Sequence edits to a nanobody against a YCII-related domain-containing protein

Target, a YCII-related domain-containing protein from Burkholderiaceae: MHIIVYCLDHPETAERRRTHFAAHKARLQASPLRALIAGPLTEPDGTTSGSFFLYESEDIETVRHFVLDDPFNTAGIWKTVDIRHFENRVNSH

Starting nanobody, numbered sequentially along the chain: QVQLVESGGALVQPGGSLRLSCAASGFTFGYNAMRWYRQAPGKEREWVAYINLDTGGTSYEDSVKGRFTISRDDARNTVYLQMNSLKPEDTAVYYCAKQVLVPRGLWGLSWGQGTQVTVSS

This is the structural model for those sequences.
């Protein structure tokens, strides 16, 4: 099964995101949760406005607990976090 | 619903110490985590400290790391912020917040009303 995580940043958090990026990346890499897609959301001016993740998991609560302790959440970078089941119906290559 | 009441804000001199309290009562759905934020005049509310009440894990904003300590008293349903080596830039209204699940699977924060901390000579 697939779970998406859609996060929007608080304003003016770019410096805080840079400060916590190494811990965020290391935690994702060490996790048994399989992130199929992960990356920042960008604005037309090139600035980062959030994060998006696609996890392979049979349990949305496992994903919620994992996201709760993400350095970007604990450091107050993310203003909102939305976690939903996703059914992948179209794959282009 | 969760109710959060901050207390312990005061006027203190630079270099002084202060302990804030956040008493929680009521019911909430969601995740067991508590936070401190602060808001200086004319600024947006900014994160200060975090505690995971299930694991005891803590995290701090860099400008307060080593000076502030978040802790808990489970018997009183209270979370504390111990603030040492206070500086004028620590002047703000301090809020506690609990992470909660809101409609449609989003999460958000439930806030207290705040307590004023003023660091001035």
């Amino acid at each position: 099964m697939h779970i998406i995580v859609y996060c929007l940043d608080h304003p003016e958090t770019a410096e805080r995101r840079r400060t916590h990026f190494a811990a965020h990346k290391a935690r994702l890499q060490a996790s048994p949760l399989r992130a199929l897609i992960a990356g920042p959301l960008t604005e037309p001016d090139g600035t980062t406005s959030g994060s998006f993740f696609l996890y392979e998991s049979e349990d949305i609560e496992t994903v919620r607990h994992f996201v709760l302790d993400d350095p970007f959440n604990t450091a107050g970078i993310w203003k909102t976090v939305d976690i939903r089941h996703f059914e992948n119906r179209v794959n282009s290559h | 619903q969760v109710q959060l009441v901050e207390s312990g804000g005061a006027l203190v001199q630079p270099g002084g110490s202060l302990r804030l309290s956040c008493a929680a009562s009521g019911f909430t759905f969601g995740y067991n985590a508590m936070r401190w934020y602060r808001q200086a005049p004319g600024k947006e509310r900014e994160w200060v400290a975090y505690i995971n009440l299930d694991t005891g894990g803590t995290s701090y904003e860099d400008s307060v790391k080593g000076r502030f300590t978040i802790s808990r008293d489970d018997a009183r349903n209270t979370v504390y912020l111990q603030m040492n080596s206070l500086k004028p830039e620590d002047t703000a209204v301090y809020y506690c917040a609990k992470q909660v699940l809101v409609p449609r699977g989003l999460w958000g924060l439930s806030w207290g009303q705040g307590t004023q901390v003023t660091v001035s000579s």

All structures and the effects of all edits are computed predictions, not measurements.

1. The first step makes the edit N52K in the binder's CDR2, where N52 hydrogen-bonds to target D69. If tested, it should come out behind the parent (the best design so far, here the starting nanobody). The variant has no reliable placement on the target. Lysine might seem a natural partner for aspartate, but its longer side chain may not fit where the short amide does.

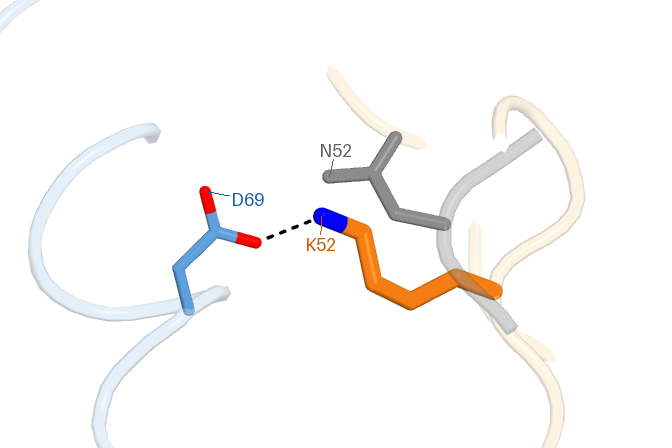
N52K and target D69, with the old side chain in gray, the new one in orange and the target in blue. Dashes in these pictures mark polar contacts in a single prediction; the text counts only contacts that most of the models share.

2. Q99T changes a CDR3 glutamine that rests against target L68. In this variant, the predicted interaction with the target is weakened. No dependable pose emerges. Threonine is shorter and branches near the backbone, so it may reach L68 poorly from the loop as it sits in this parent.

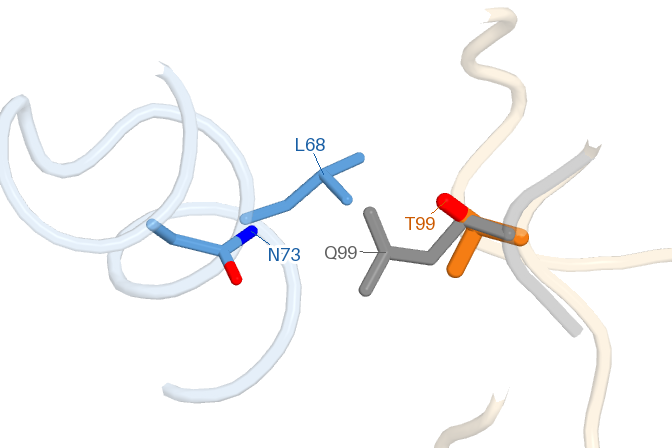
Q99T laid onto the parent's pose, with target L68 and N73.

3. W107Y replaces the CDR3 tryptophan that lies against target V67, L68, N73, V81 and I83 and pairs its backbone with that of V81. With this edit, the binder is expected to hold the target less avidly than the parent does. Its position becomes uncertain. The smaller, more polar tyrosine probably covers this largely hydrophobic patch between helix and strand less well.

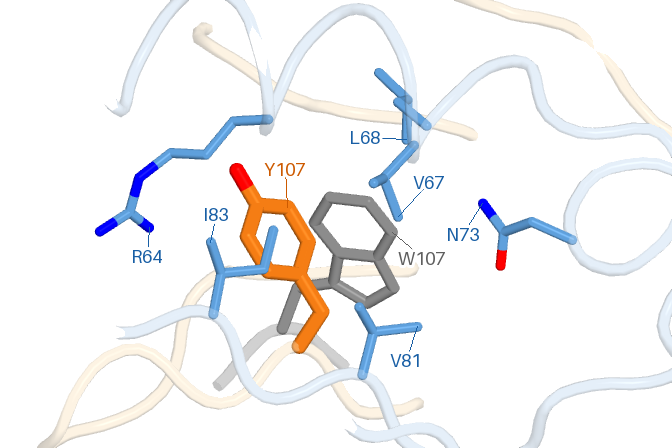
W107Y with target R64, V67, L68, N73, V81 and I83.

4. This step combines Q99T, at the contact with target L68, and V102L, at a CDR3 position with no consistent target contact. The binder with both is predicted to underperform the parent. It finds no convincing pose, as with Q99T alone, so the larger leucine offers no evident rescue.

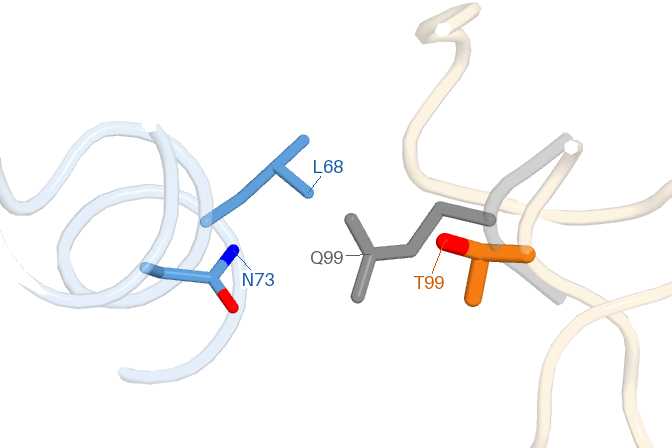
Q99T in this variant, overlaid on the parent's pose beside target L68 and N73.

5. Here the edit is R104L, at a CDR3 arginine whose positive charge sits near that of target R84. Predicted binding is diminished by it, and the complex is poorly defined. Removing a like charge would ordinarily relieve repulsion, so the contacts do not explain this result.

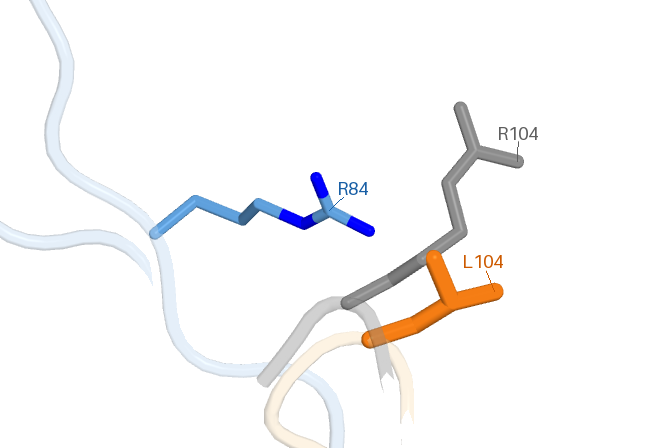
R104L beside target R84.

6. F29Y adds a hydroxyl to a CDR1 residue with no regular target contact, while Q99T again shortens the side chain against target L68. If this pair is tested, it should fall behind the parent. No trustworthy contacts can be read. Q99T alone already fares worse in this parent, so the part played by F29Y is unknown.

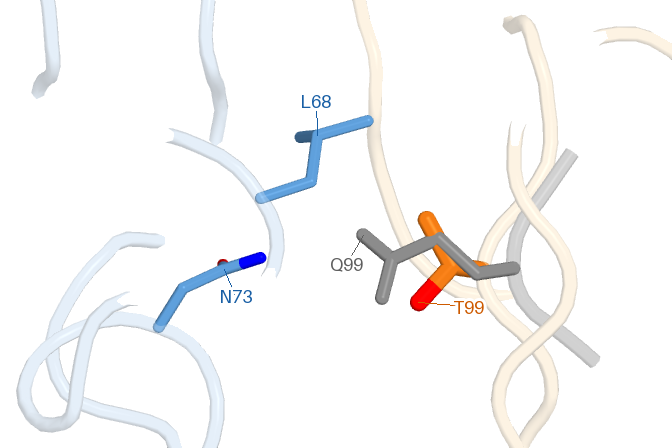
Q99T with target L68 and N73.

7. Q99T, at the contact with target L68, now comes with L109N, which makes polar a CDR3 position that has no settled target partner. In this variant, the modelled interaction is weaker than the parent's. The binder cannot be placed with confidence, and in this loop the asparagine does not appear to compensate for the threonine.

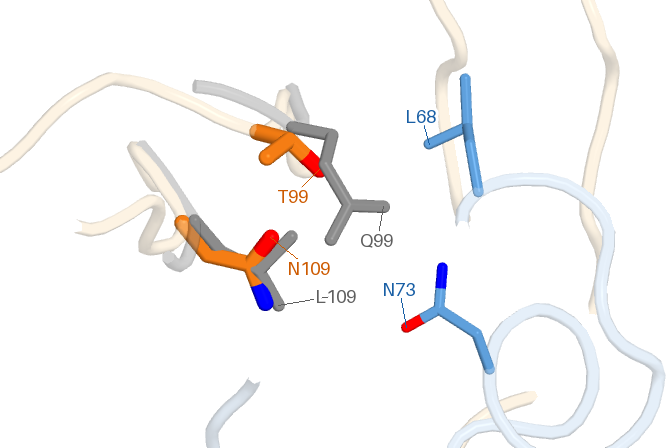
Q99T and L109N superimposed on the parent's pose, with target L68 and N73.

8. L106R puts a positive charge in place of the CDR3 leucine that leans on target D82. With it, the binder is predicted to engage the target less avidly. There is no reliable pose to support a salt bridge to D82. Leucine's compact, nonpolar shape may suit this strand better, and nearby target R84 could repel an arginine.

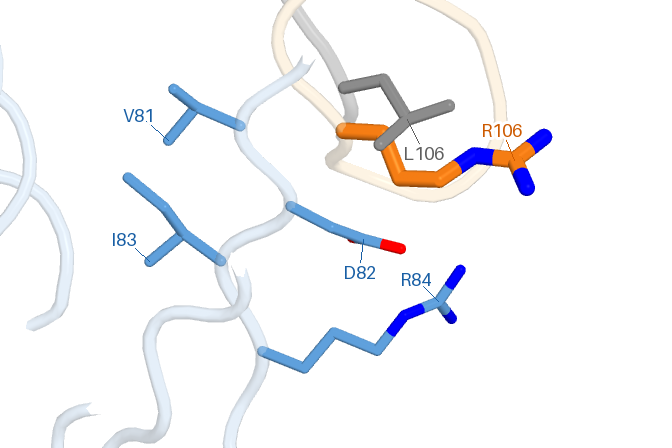
L106R with target V81, D82, I83 and R84.

9. V102L and L109N are paired, changing two CDR3 residues that make no lasting contact with the target. The binder with these edits is expected to underperform the parent. Its docking is uncertain, and no direct contact accounts for the loss, although a change in the loop's preferred shape could.

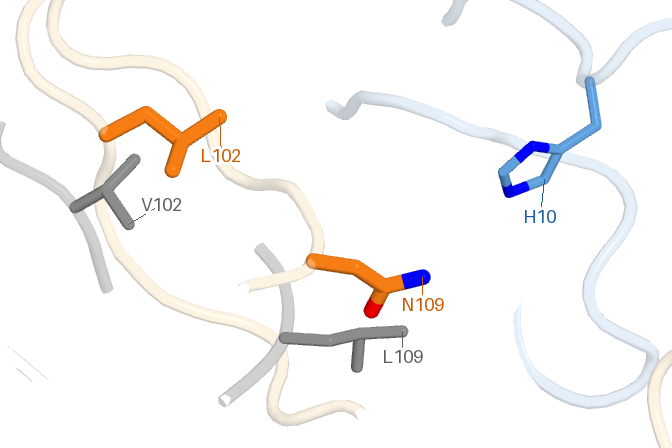
V102L and L109N with target H10.

10. Here L106H is examined, replacing the binder leucine against target D82 with a polar ring. Computed binding is diminished, and no clear binding mode remains. Histidine and arginine could each hydrogen-bond to aspartate, yet neither matches leucine, which suggests that aliphatic packing matters more at this position.

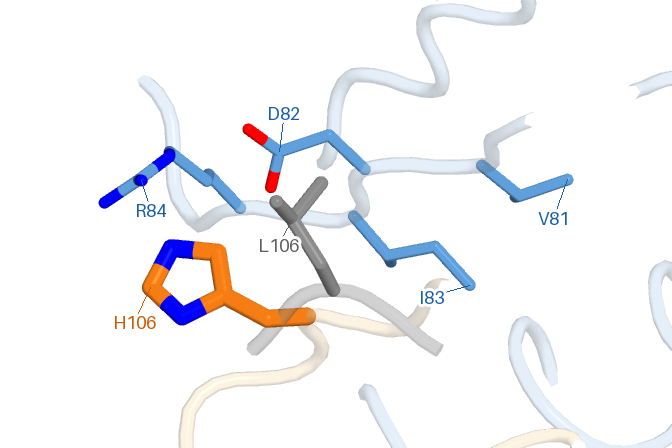
L106H alongside target V81, D82, I83 and R84.

11. P103S replaces a CDR3 proline that has no stable contact with the target. If tested, it should come out far ahead of the parent, and it is carried forward. S103 has no steady partner either, but binder G105 gains a backbone-to-backbone hydrogen bond with target I83. Binder Y31 loses its packing against target R64 and H65, and binder R35 loses a hydrogen bond to the side chain of target N73. Proline restricts the backbone, so its removal plausibly lets CDR3 align with the target strand.

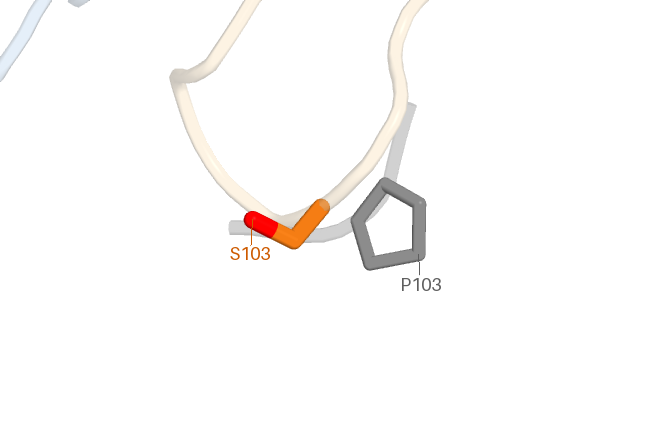
P103S, with no target residue near enough to be drawn.

12. R104D and W107Q are made on the new parent. Binder R104 now hydrogen-bonds through its backbone to target R84, while W107 contacts target R64, L68 and V81 and keeps its backbone bond to V81. In this variant, the predicted interaction is greatly weakened, leaving no credible pose. Losing the large aromatic surface is a likely cause, but its effect cannot be separated from the charge reversal.

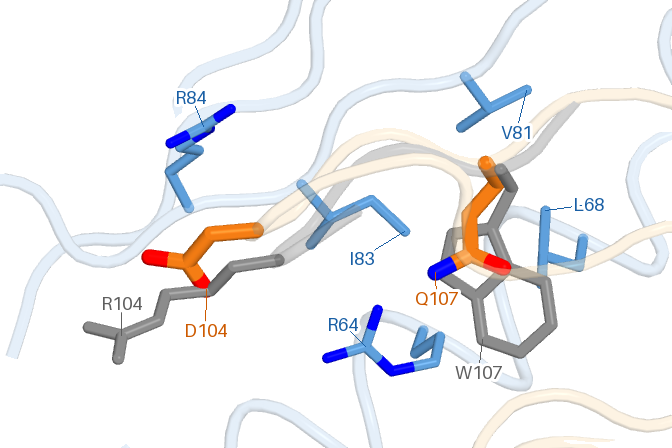
R104D and W107Q with target R64, L68, V81, I83 and R84.

13. R104E alone reverses the charge of the binder residue whose backbone bonds to target R84. With it, the binder is expected to bind less avidly than the parent. E104 keeps the backbone bond but forms no salt bridge with R84. Since leucine also fares worse, arginine may help the loop or the overall charge balance in a way the contacts do not reveal.

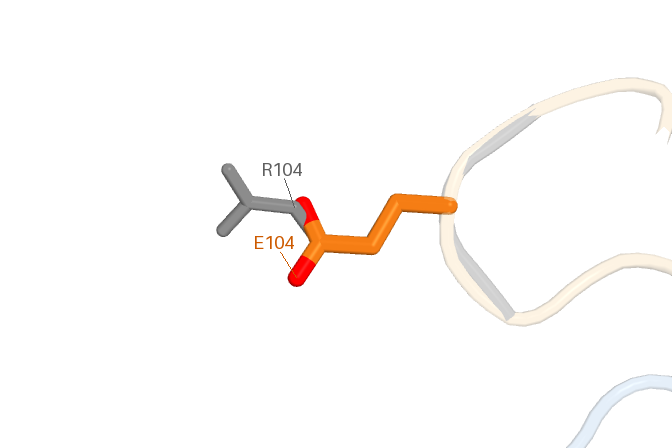
R104E, with no target residue within drawing distance.

14. N52H changes a CDR2 residue that now only grazes target D69, and W107V shrinks the side chain against target R64, L68 and V81. The binder with both is predicted to underperform the parent. H52 still just brushes D69, while V107 keeps L68, V81 and the backbone bond but loses R64. New hydrogen bonds link binder R35 to target N73 and binder S59 to the backbone of target T74. Reduced packing at binder position 107 may outweigh these gains, though neither edit is isolated.

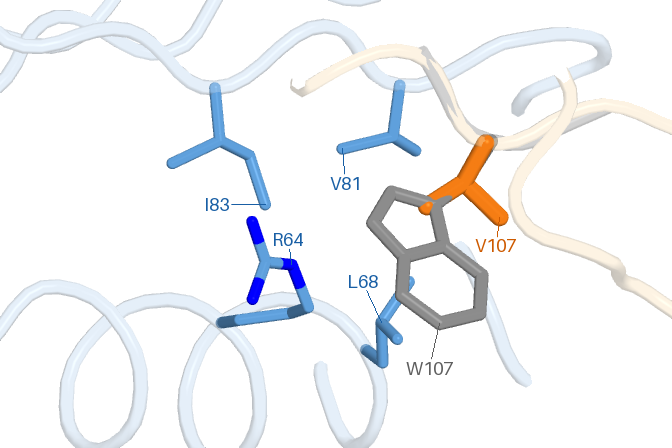
W107V with target R64, L68, V81 and I83.

15. Here R35T and L106Y are examined together. R35 in CDR1 hydrogen-bonds to the backbone of target N73, and binder L106 lies against target D82. Predicted binding is sharply diminished, with no well-defined complex. Threonine probably lacks the reach of arginine, and tyrosine may be too bulky for the leucine's place; either could be responsible.

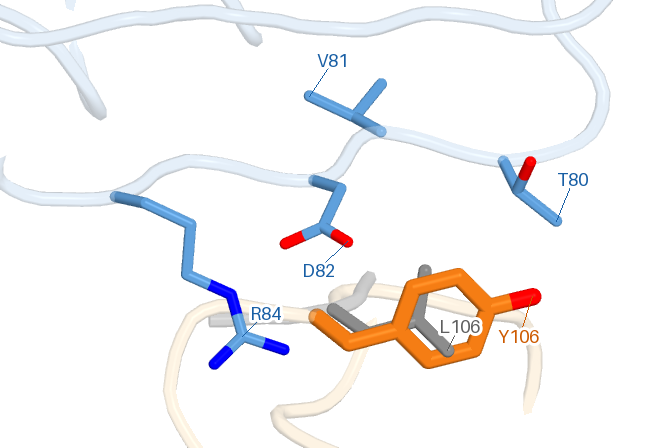
L106Y with target T80, V81, D82 and R84.

16. Y50V removes a CDR2 ring that rests on target T74, and G108P stiffens CDR3 where it skims target K79 and T80. If tested, the pair should finish far behind the parent. The binder's placement is unresolved. Lost aromatic packing could explain this, as could a proline distorting the backbone next to binder W107.

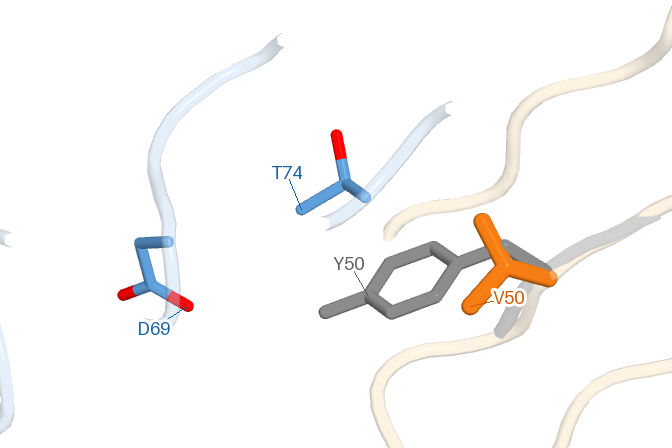
Y50V laid onto the parent's pose, with target D69 and T74.

17. Y31F takes the hydroxyl from a CDR1 tyrosine that contacts target L68 and hydrogen-bonds to its backbone. G105I adds a branched side chain where the binder's backbone pairs with target I83. In this variant, the modelled interaction is much weaker, and no firm pose is found. Phenylalanine cannot make the hydroxyl's bond and isoleucine may crowd the strand pairing, but their shares are unknown.

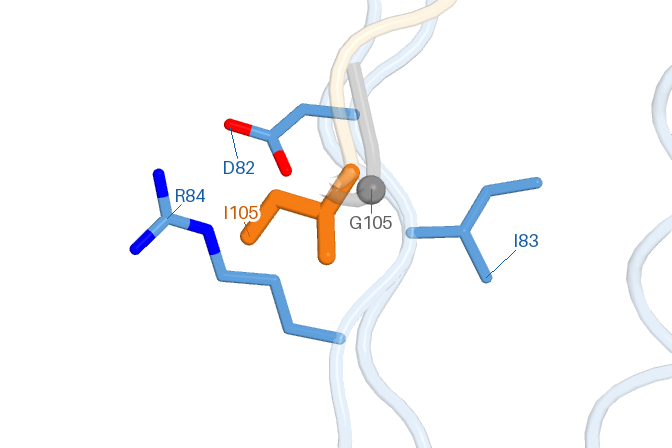
G105I with target D82, I83 and R84.

18. Q99T and L109N return, this time on the parent carrying S103. Here binder Q99 hydrogen-bonds to target N73, and L109 lightly touches target H10 and K79. With the pair, the binder is predicted to bind more avidly, and both edits are carried forward. T99 sits against target L68, and N109 grazes target W78 and K79. Binder Y31 gains packing with target H65 and D69 and a hydrogen bond to D69. Binder R35 gives up its bond to the backbone of target N73, and binder W47 leaves target A75 and G76. The same pair loses in step 7, so its benefit appears to depend on P103S, perhaps because the freer loop seats differently. Neither edit can be credited alone.

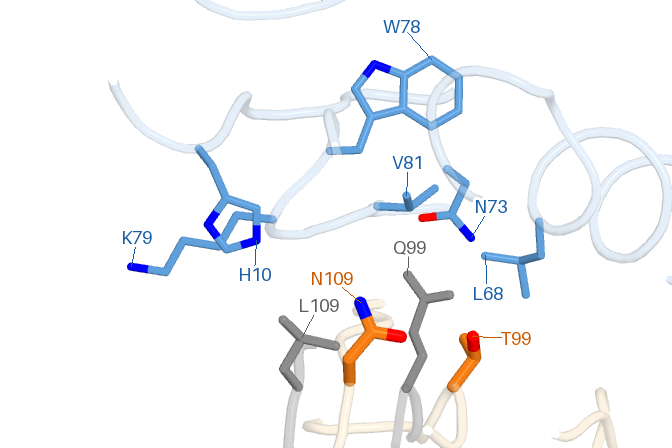
Q99T and L109N with target H10, L68, N73, W78, K79 and V81.

19. Y31N replaces the CDR1 tyrosine that now lies across target H65, L68 and D69 and hydrogen-bonds to D69. The binder with this edit is predicted to underperform the parent by a wide margin, and its contacts cannot be assigned reliably. Asparagine can still hydrogen-bond, but it probably lacks both the reach and the flat surface that the ring offers this helix.

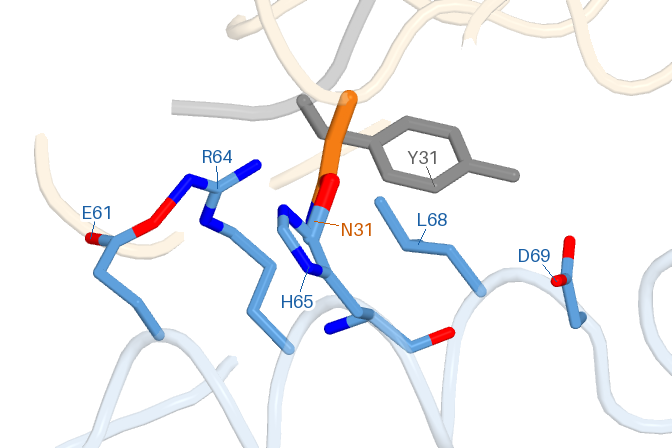
Y31N with target E61, R64, H65, L68 and D69.

The best design overall comes from step 18 and carries P103S, Q99T and L109N. It has a confidently modelled interface and is predicted to bind far better than the starting nanobody.

Final sequence: QVQLVESGGALVQPGGSLRLSCAASGFTFGYNAMRWYRQAPGKEREWVAYINLDTGGTSYEDSVKGRFTISRDDARNTVYLQMNSLKPEDTAVYYCAKTVLVSRGLWGNSWGQGTQVTVSS

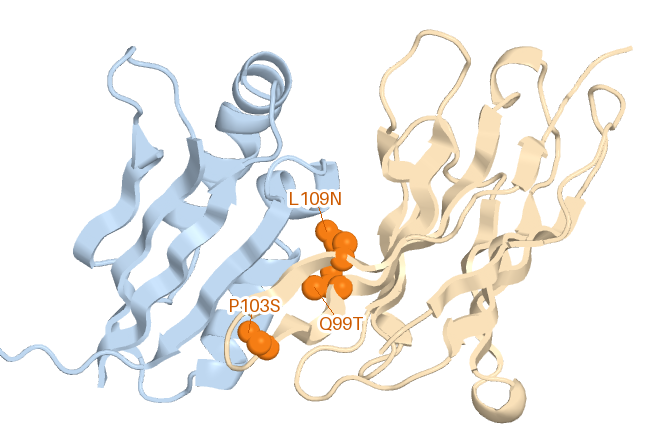
The whole final complex, with the target in pale blue, the binder in pale orange and side chains that differ from the start as orange spheres.

The predictions favor a binder that runs CDR3 along the target strand from T80 to R84. Binder G105 and W107 pair with the backbones of target I83 and V81, and the backbone of binder R104 bonds to target R84. The preferred side chains are tryptophan at 107, spanning target R64, L68, V81 and I83, leucine at 106, against target T80 and D82, and arginine at 104. Serine in place of proline at 103 gives the clearest predicted gain, and T99 with N109 is favored only once that serine is present.

On the neighboring target helix, the predictions favor tyrosine at binder position 31, supplying a ring for H65 and L68 and a hydroxyl for D69. In the final model, target D69 also forms a salt bridge with binder R35 and a hydrogen bond with binder Y50, while binder R35, Y37 and W47 surround target T74. Binder E44 pairs with target R16, and the backbone of binder G30 bonds to target R64, though no step probes these two contacts.

The predictions argue against shrinking binder Y31 or W107, and against choosing a charge merely to complement the nearest target residue, since N52K, L106R and R104E all lose ground. Keeping binder R35, Y50, G105 and G108 also looks prudent, although that evidence comes only from paired edits. An edit disfavored on one parent may deserve another look once the CDR3 backbone changes.